Interviewer: The target is ribonuclease H from Agathobacter: MKKVNVYIYSGIRTIKKTDGAAGYVLSYMTKKDIEATLSNIVYLEDVTRHEAELEVLNQALSRLNTKDIEIDIYTDSSYLTSALDLDWIHKWQQSGWKNSKGEPVKHADKWQKTLILLNGTRFYIYTNQHHEYSNWLKDQCEKKGPEENGK

The starting minibinder is: MKIIIEDKEAPNFLELVEENLTVTEDDDGNITVTLVAPDNGKAVTVTVPKSAKSVRINLEKPQ

Backbone model:
Amino acid sequence: MKKVNVYIYSGIRTIKKTDGAAGYVLSYMTKKDIEATLSNIVYLEDVTRHEAELEVLNQALSRLNTKDIEIDIYTDSSYLTSALDLDWIHKWQQSGWKNSKGEPVKHADKWQKTLILLNGTRFYIYTNQHHEYSNWLKDQCEKKGPEENGK
Amino acid sequence: MKIIIEDKEAPNFLELVEENLTVTEDDDGNITVTLVAPDNGKAVTVTVPKSAKSVRINLEKPQ
């Protein structure tokens, strides 16, 4: 089974909505001792940390869109790991996207997209304070500013 | 050795790295990496010494 590593980082660290960068790295071993990577850093406006984390996860998974692969996700996000590792997302599906209090799950539409993108894959998610790309992603997010296209 | 791909528009990472990435070694021991953008067919080719730790390829900018 082919395996892809996905590394996620948000430069937005607060629960209040703010502007800032977040990004991802995709990594695949194509030949013996040859690693290929692809990355993107995006500038997001008026979002919380959780929104930024989920957005770049979905952007990364959209670049995979391939079945019968293993996806290993690395992040420092307890929000993402709780949803995917602790089986919250399956409980949300069964409840019609309601939380334990019967209220609509926050960001249900984005989580539904995540499920579609992960359908037919074998995925694992790991909470790591540091991974191979942690410092690189942090540095890139600190340098990224608003888009200047369109002047 | 790592191959670092800079591309904001490729729709599928595995298609890119498995079907559109070519690595060859020439008679002088230099490594040539060619990446073909699947959406427009444009190719970027970079040649580095065998000792290089990484190769950076940007599909939006020729090297």
């Amino acid at each position: 089974m082919k395996k892809v590593n996905v590394y996620i980082y948000s430069g937005i660290r607060t629960i209040k909505k703010t502007d800032g960068a977040a990004g991802y790295v995709l990594s695949y071993m194509t030949k013996k001792d040859i690693e290929a990577t692809l990355s993107n850093i995006v500038y997001l406006e008026d979002v919380t940390r959780h929104e930024a984390e989920l957005e770049v996860l979905n952007q990364a998974l959209s670049r995979l869109n391939t079945k019968d692969i293993e996806i290993d996700i690395y992040t420092d996000s307890s929000y993402l790991t709780s949803a995917l590792d602790l089986d919250w997302i399956h409980k949300w599906q069964q409840s019609g996207w309601k939380n334990s209090k019967g209220e609509p799950v926050k960001h249900a539409d984005k989580w539904q997209k995540t499920l579609i993108l992960l359908n037919g894959t074998r995925f694992y998610i790991y909470t790591n304070q540091h991974h191979e790309y942690s410092n690189w992603l942090k540095d890139q997010c600190e340098k990224k500013g608003p888009e200047e296209n369109g002047k | 050795m790592k191959i670092i791909i800079e591309d904001k528009e490729a729709p599928n990472f595995l298609e890119l790295v498995e079907e559109n990435l070519t690595v060859t070694e020439d008679d002088d021991g230099n490594i040539t990496v060619t990446l073909v953008a699947p959406d427009n067919g444009k190719a970027v080719t970079v040649t580095v010494p065998k000792s290089a730790k990484s190769v950076r390829i940007n599909l939006e900018k020729p090297q």

Designer: All structures and binding outcomes here are computer predictions, not measurements.

Interviewer: What does I5L do? Binder Ile5, in the first strand, packs against target Leu38 and shares a backbone hydrogen bond with Thr37.

Designer: The modelled interaction is essentially unchanged, so the starting design stays. Leucine keeps both contacts and also packs against Thr37, while binder Val17 loses target Ala36. Either hydrophobic shape seems to fit.

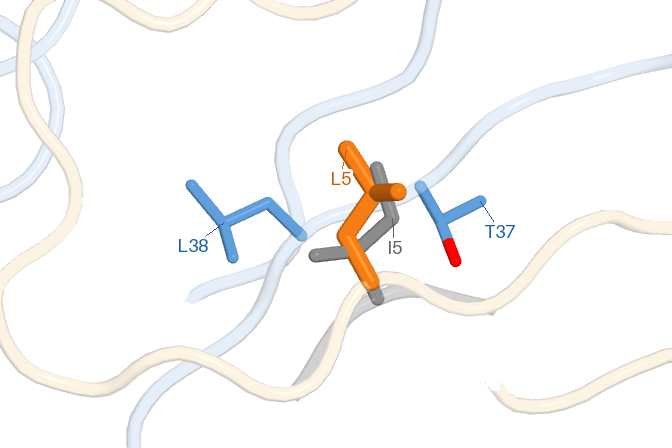
I5L beside target Thr37 and Leu38, with the old side chain gray, the new orange and the target blue. These views use one predicted model apiece and draw its polar contacts as dashes; a bond that most other predictions lack is treated as absent in the text.

Interviewer: And F13Y with E18L, in the first helix? Binder Phe13 nestles among target Val4, Leu26, Ser27, Tyr28, Thr37, Leu38 and Leu64. Binder Glu18 forms a salt bridge with target Lys2 and a hydrogen bond with Tyr28.

Designer: The modelled interface deteriorates sharply, and no reliable pose emerges. Tyrosine may push a hydroxyl into a greasy pocket, and leucine cannot make glutamate's polar bonds. Either could be responsible.

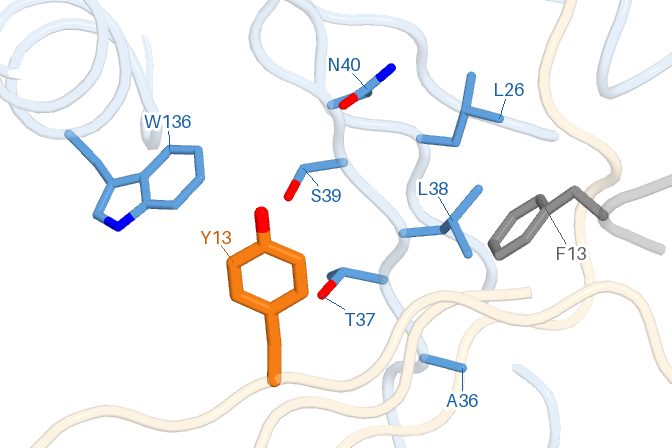
F13Y overlaid on the earlier pose, near target Leu26, Thr37 and Leu38.

Interviewer: What about P11K with N12D? In the loop before that helix, binder Pro11 grazes target Arg63, while Asn12 hydrogen-bonds to target Thr66 and the backbone of Leu64.

Designer: The modelled interaction gets stronger, making this the running best. Lys11 still only brushes Arg63, but Asp12 now hydrogen-bonds to target Asn65. Binder Asp7 gains a salt bridge with Arg63, and binder Leu14 loses Thr66. The loop may settle more favorably, though I cannot credit either swap alone.

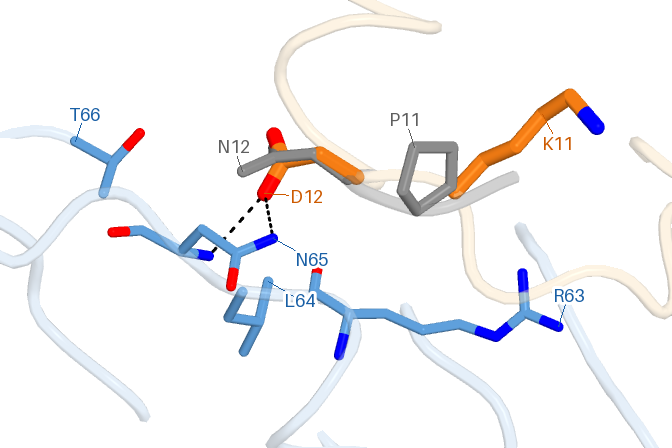
P11K and N12D beside target Arg63, Leu64, Asn65 and Thr66.

Interviewer: Take K2R with A10T. Binder Lys2 packs against target Glu35 and Thr37, with a salt bridge to Glu35 and a hydrogen bond to Tyr133. Binder Ala10 skims target Arg63.

Designer: This variant scores far below the running best, and the model cannot place it with confidence. Arginine keeps the charge, so its broader tip, or threonine's branching in the loop, might be the problem.

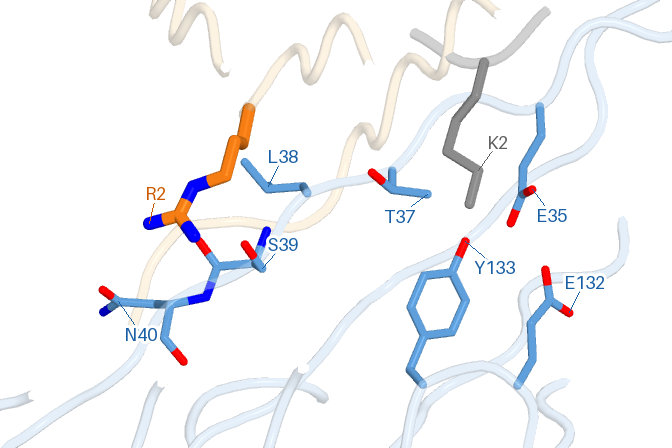
K2R overlaid on the earlier pose, near target Glu35, Thr37 and Tyr133.

Interviewer: What happens with F13R alone, at the binder phenylalanine that sits among target Leu26, Tyr28 and Leu38?

Designer: It is much less likely to bind, by the model, and has no dependable pose. Burying a charge in that largely hydrophobic pocket is probably too costly.

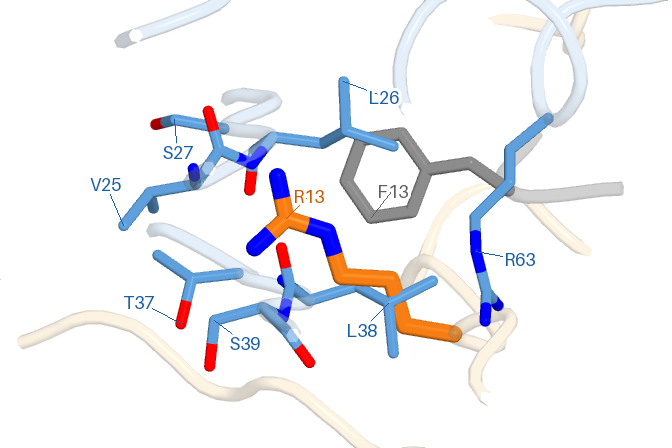
F13R overlaid on the earlier pose, near target Leu26, Leu38 and Arg63.

Interviewer: How about E9D? Binder Glu9 makes a hydrogen bond involving the backbone with target Arg63.

Designer: It scores level with the running best and is not kept. Asp9 hardly reaches Arg63, but binder Ala10 picks up a similar bond, which may compensate.

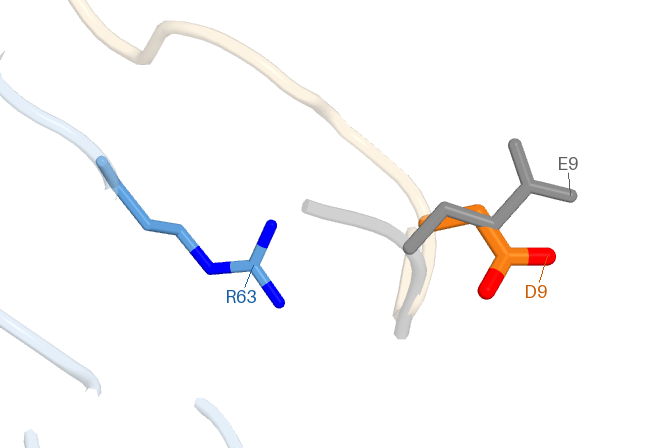
E9D beside target Arg63.

Interviewer: And V33F? Binder Val33, in the third strand, has no lasting contact with the target.

Designer: The modelled interface holds steady, so valine stays. Phenylalanine makes no lasting contact either. Bonds appear elsewhere, including a salt bridge from binder Lys2 to target Glu132, without a predicted benefit.

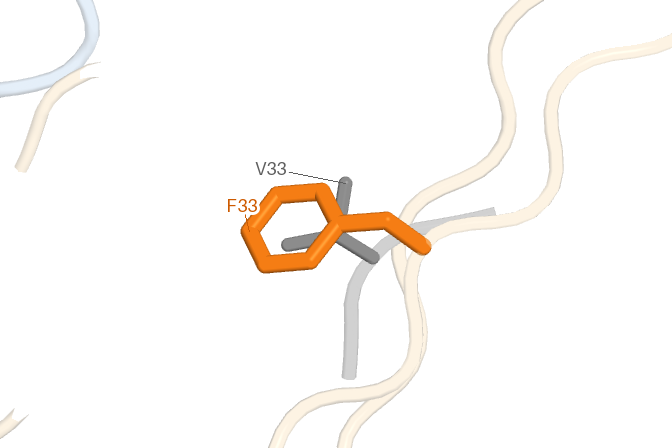
V33F, with no target residue close enough to draw.

Interviewer: What comes of I3L with T22E? Binder Ile3 packs against target Ile34 and Ala36 and pairs its backbone with Glu35 and Thr37. Binder Thr22 has no regular target contact.

Designer: The modelled interaction is about as strong as before, and neither swap carries forward. Leu3 loses Ile34 but keeps Ala36 and the strand pairing, while Glu22 stays out of contact. Binder Lys2 trades its salt bridge with target Glu35 for one with Glu132. Preserving the pairing may be what counts.

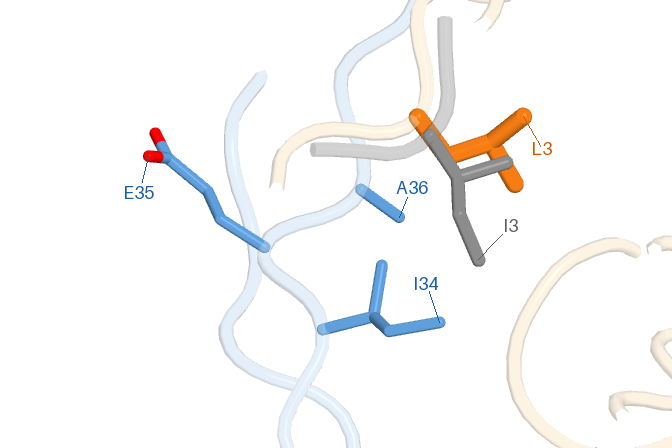
I3L beside target Ile34, Glu35 and Ala36.

Interviewer: Consider F13V with E18V. Binder Phe13 fills the pocket, and Glu18 bonds to target Lys2 and Tyr28.

Designer: The variant falls far below the running best. The binder adopts a different pose, where neither valine holds onto the target. Losing both the large ring and the salt bridge plausibly unmoors the helix, but their effects cannot be separated.

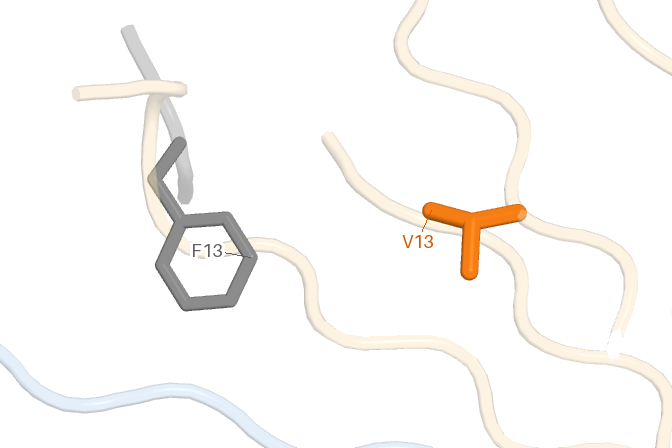
F13V with the old binder overlaid on the new pose, and no target residue close enough to draw.

Interviewer: What does A10T do by itself? Binder Ala10 only grazes target Arg63.

Designer: The modelled interface improves, and this becomes the running best. Thr10 gains a hydrogen bond involving the backbone with Arg63, while binder Glu9 loses its own and Asp12 loses its hydrogen bonds to target Asn65. Threonine may favor a better loop shape, though that exchange does not clearly explain the gain. The result also points to K2R as the likely trouble in the earlier pair.

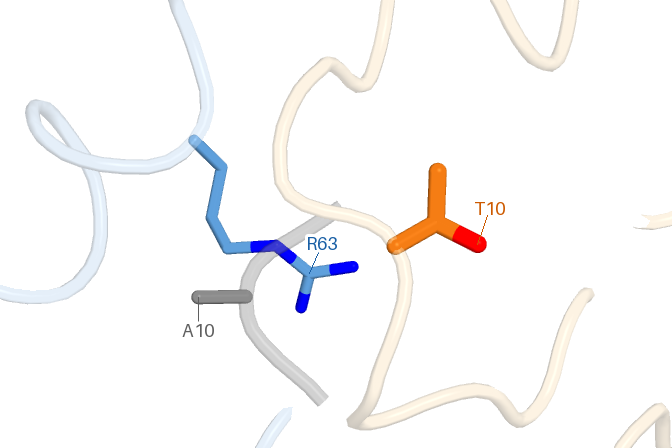
A10T beside target Arg63, with the old binder overlaid on the new pose.

Interviewer: And F13L with L14T? Beside Phe13 in its pocket, binder Leu14 packs against target Lys2, Val4, Tyr28 and Ile69.

Designer: The modelled interaction gets much weaker, leaving no trustworthy pose. Both replacements are smaller and threonine is more polar, so together they probably leave the hydrophobic surface poorly covered.

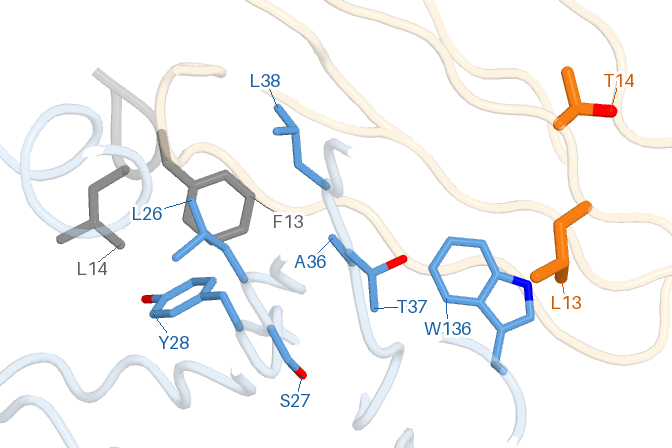
F13L and L14T overlaid on the earlier pose, near target Leu26, Tyr28 and Leu38.

Interviewer: What about Q63N? Gln63, the binder's final residue, makes no persistent target contact.

Designer: By the model, binding becomes far less likely, and the placement is uncertain. The contacts do not explain why such a conservative swap matters.

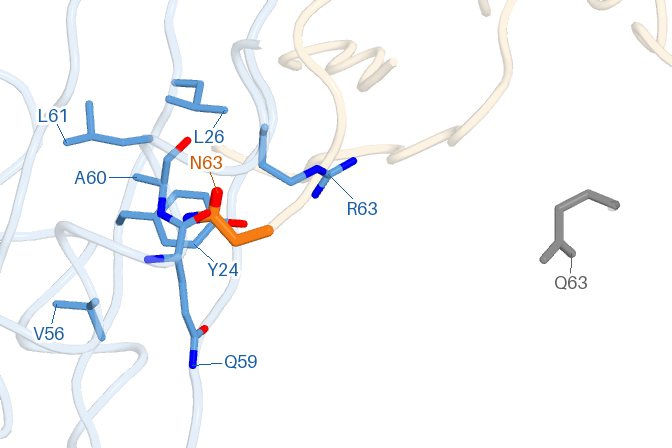
Q63N overlaid on the earlier pose, near target Tyr24, Leu26 and Gln59.

Interviewer: How does E9K fare? In the running best, binder Glu9 no longer has a stable target contact.

Designer: It scores far lower, with no convincing pose. Aspartate was tolerated earlier, so reversing the charge in a loop near target Arg63 may be unfavorable, but no direct contact supports that guess.

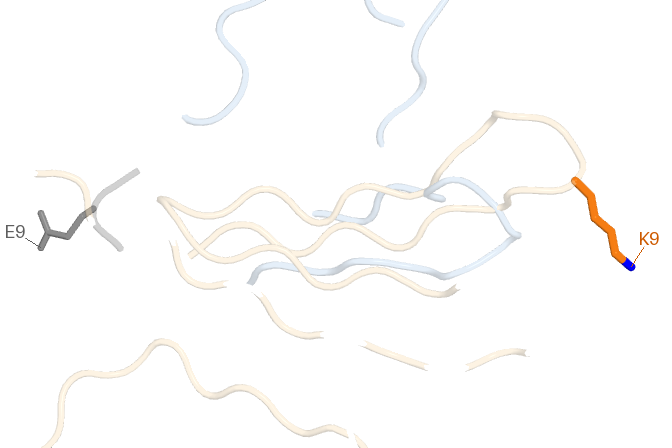
E9K overlaid on the earlier pose, with no target residue close enough to draw.

Interviewer: Take L14Q, at the binder leucine resting on target Lys2, Val4, Tyr28 and Ile69.

Designer: The modelled interface deteriorates badly, and the model finds no secure placement. A polar amide is presumably a poor partner for this hydrophobic patch. Because the swap comes alone, it shows that position 14 matters in its own right.

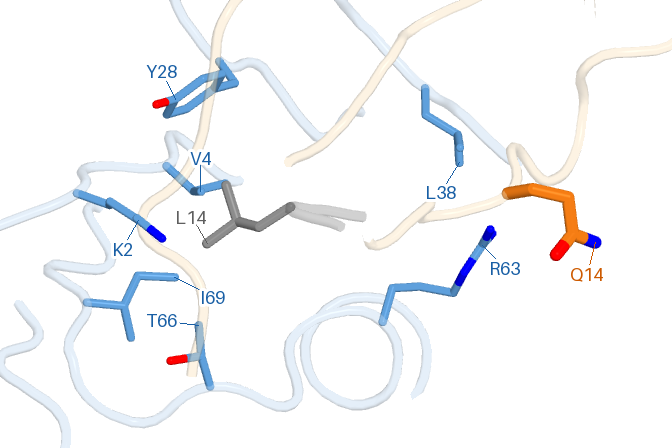
L14Q overlaid on the earlier pose, near target Val4, Tyr28 and Ile69.

Interviewer: And I3A with F13W? Binder Ile3 covers target Ile34 and Ala36, while Phe13 occupies the pocket.

Designer: The modelled interaction weakens greatly. The pose shifts, and Ala3 keeps the backbone pairing but loses its packing. Trp13 touches target Leu26, Tyr28, Ala36 and Leu38, but no longer Val4, Arg63 or Leu64. Binder Lys2 and Glu18 also lose their salt bridges. Tryptophan may be too bulky to seat properly, although alanine could share the blame.

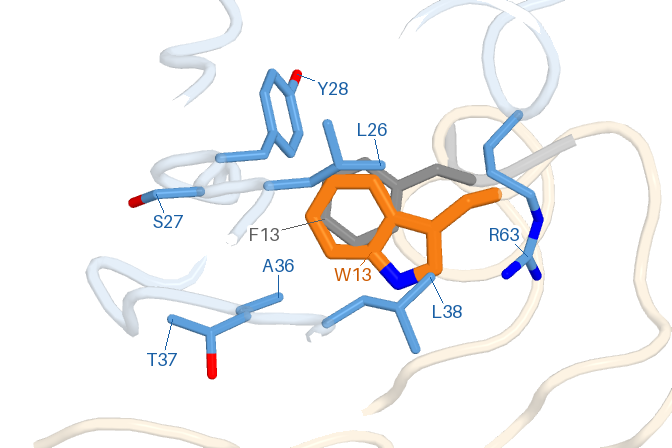
F13W among target Leu26, Tyr28, Ala36 and Leu38.

Interviewer: What about I3T with L21K? Binder Ile3 lies against target Ile34 and Ala36, and binder Leu21, in the second strand, lightly touches target Thr30 and Ala36.

Designer: This pair is far less likely to bind, by the model, and yields no reliable pose. Both swaps put polar groups near Ala36, which may spoil the hydrophobic packing there.

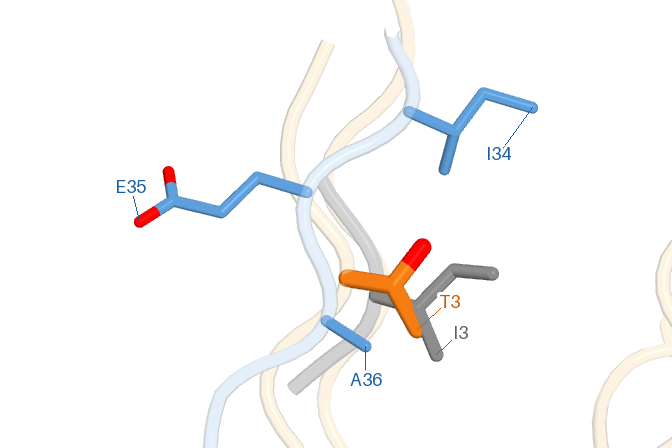
I3T beside target Ile34, Glu35 and Ala36.

Interviewer: And D39S? Binder Asp39 sits in a loop without sustained target contact.

Designer: The variant ranks far below the running best, and its pose is doubtful. Aspartate might support the binder's own loop, but the interface contacts offer no explanation.

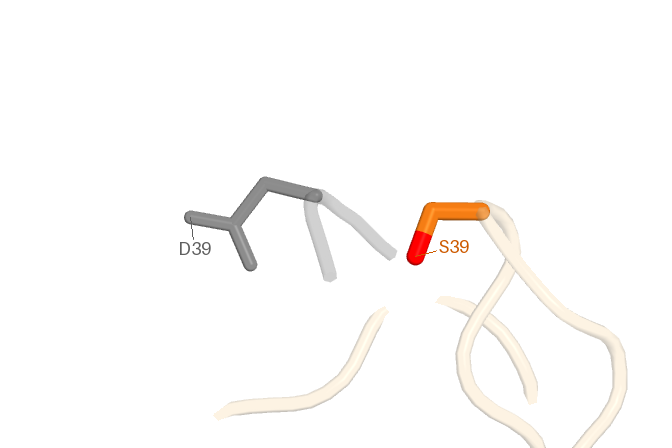
D39S overlaid on the earlier pose, with no target residue close enough to draw.

Interviewer: Which design comes out best overall?

Designer: The one carrying A10T, P11K and N12D, which scores far above the start and has a confidently predicted interface: MKIIIEDKETKDFLELVEENLTVTEDDDGNITVTLVAPDNGKAVTVTVPKSAKSVRINLEKPQ

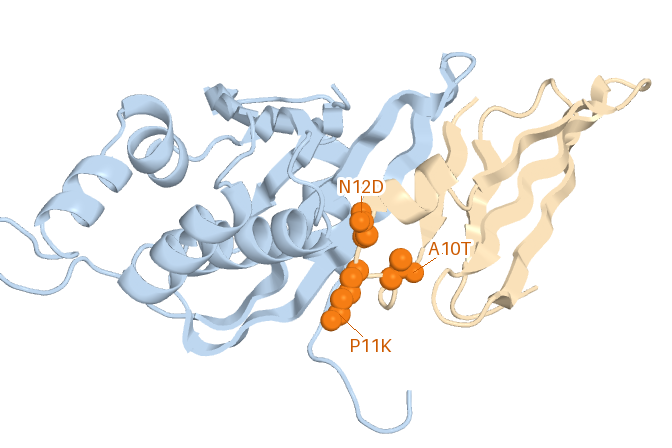
The final complex, with the target pale blue, the binder pale orange and the changed side chains as orange spheres.

Interviewer: What does this target want from a binder?

Designer: The predictions favor a strand that pairs with target Glu35 and Thr37, with isoleucine or leucine at binder positions 3 and 5, and lysine at position 2 reaching target Glu35 and Tyr133. On the binder's helix, they favor Phe13 in the pocket around target Leu26, Tyr28 and Leu38, with hydrophobic Leu14 and Val17 alongside and acidic Glu18 facing target Lys2.

The predicted gains come from the connecting loop, where Thr10, Lys11 and Asp12 accompany a salt bridge from binder Asp7 to target Arg63. The model argues against arginine at binder position 13, glutamine at 14, lysine at 9 and probably arginine at 2. Every variant replacing Phe13 fares much worse, though most carry a second swap. Even binder Asp39 and Gln63, which lack steady target contacts, are safer left alone.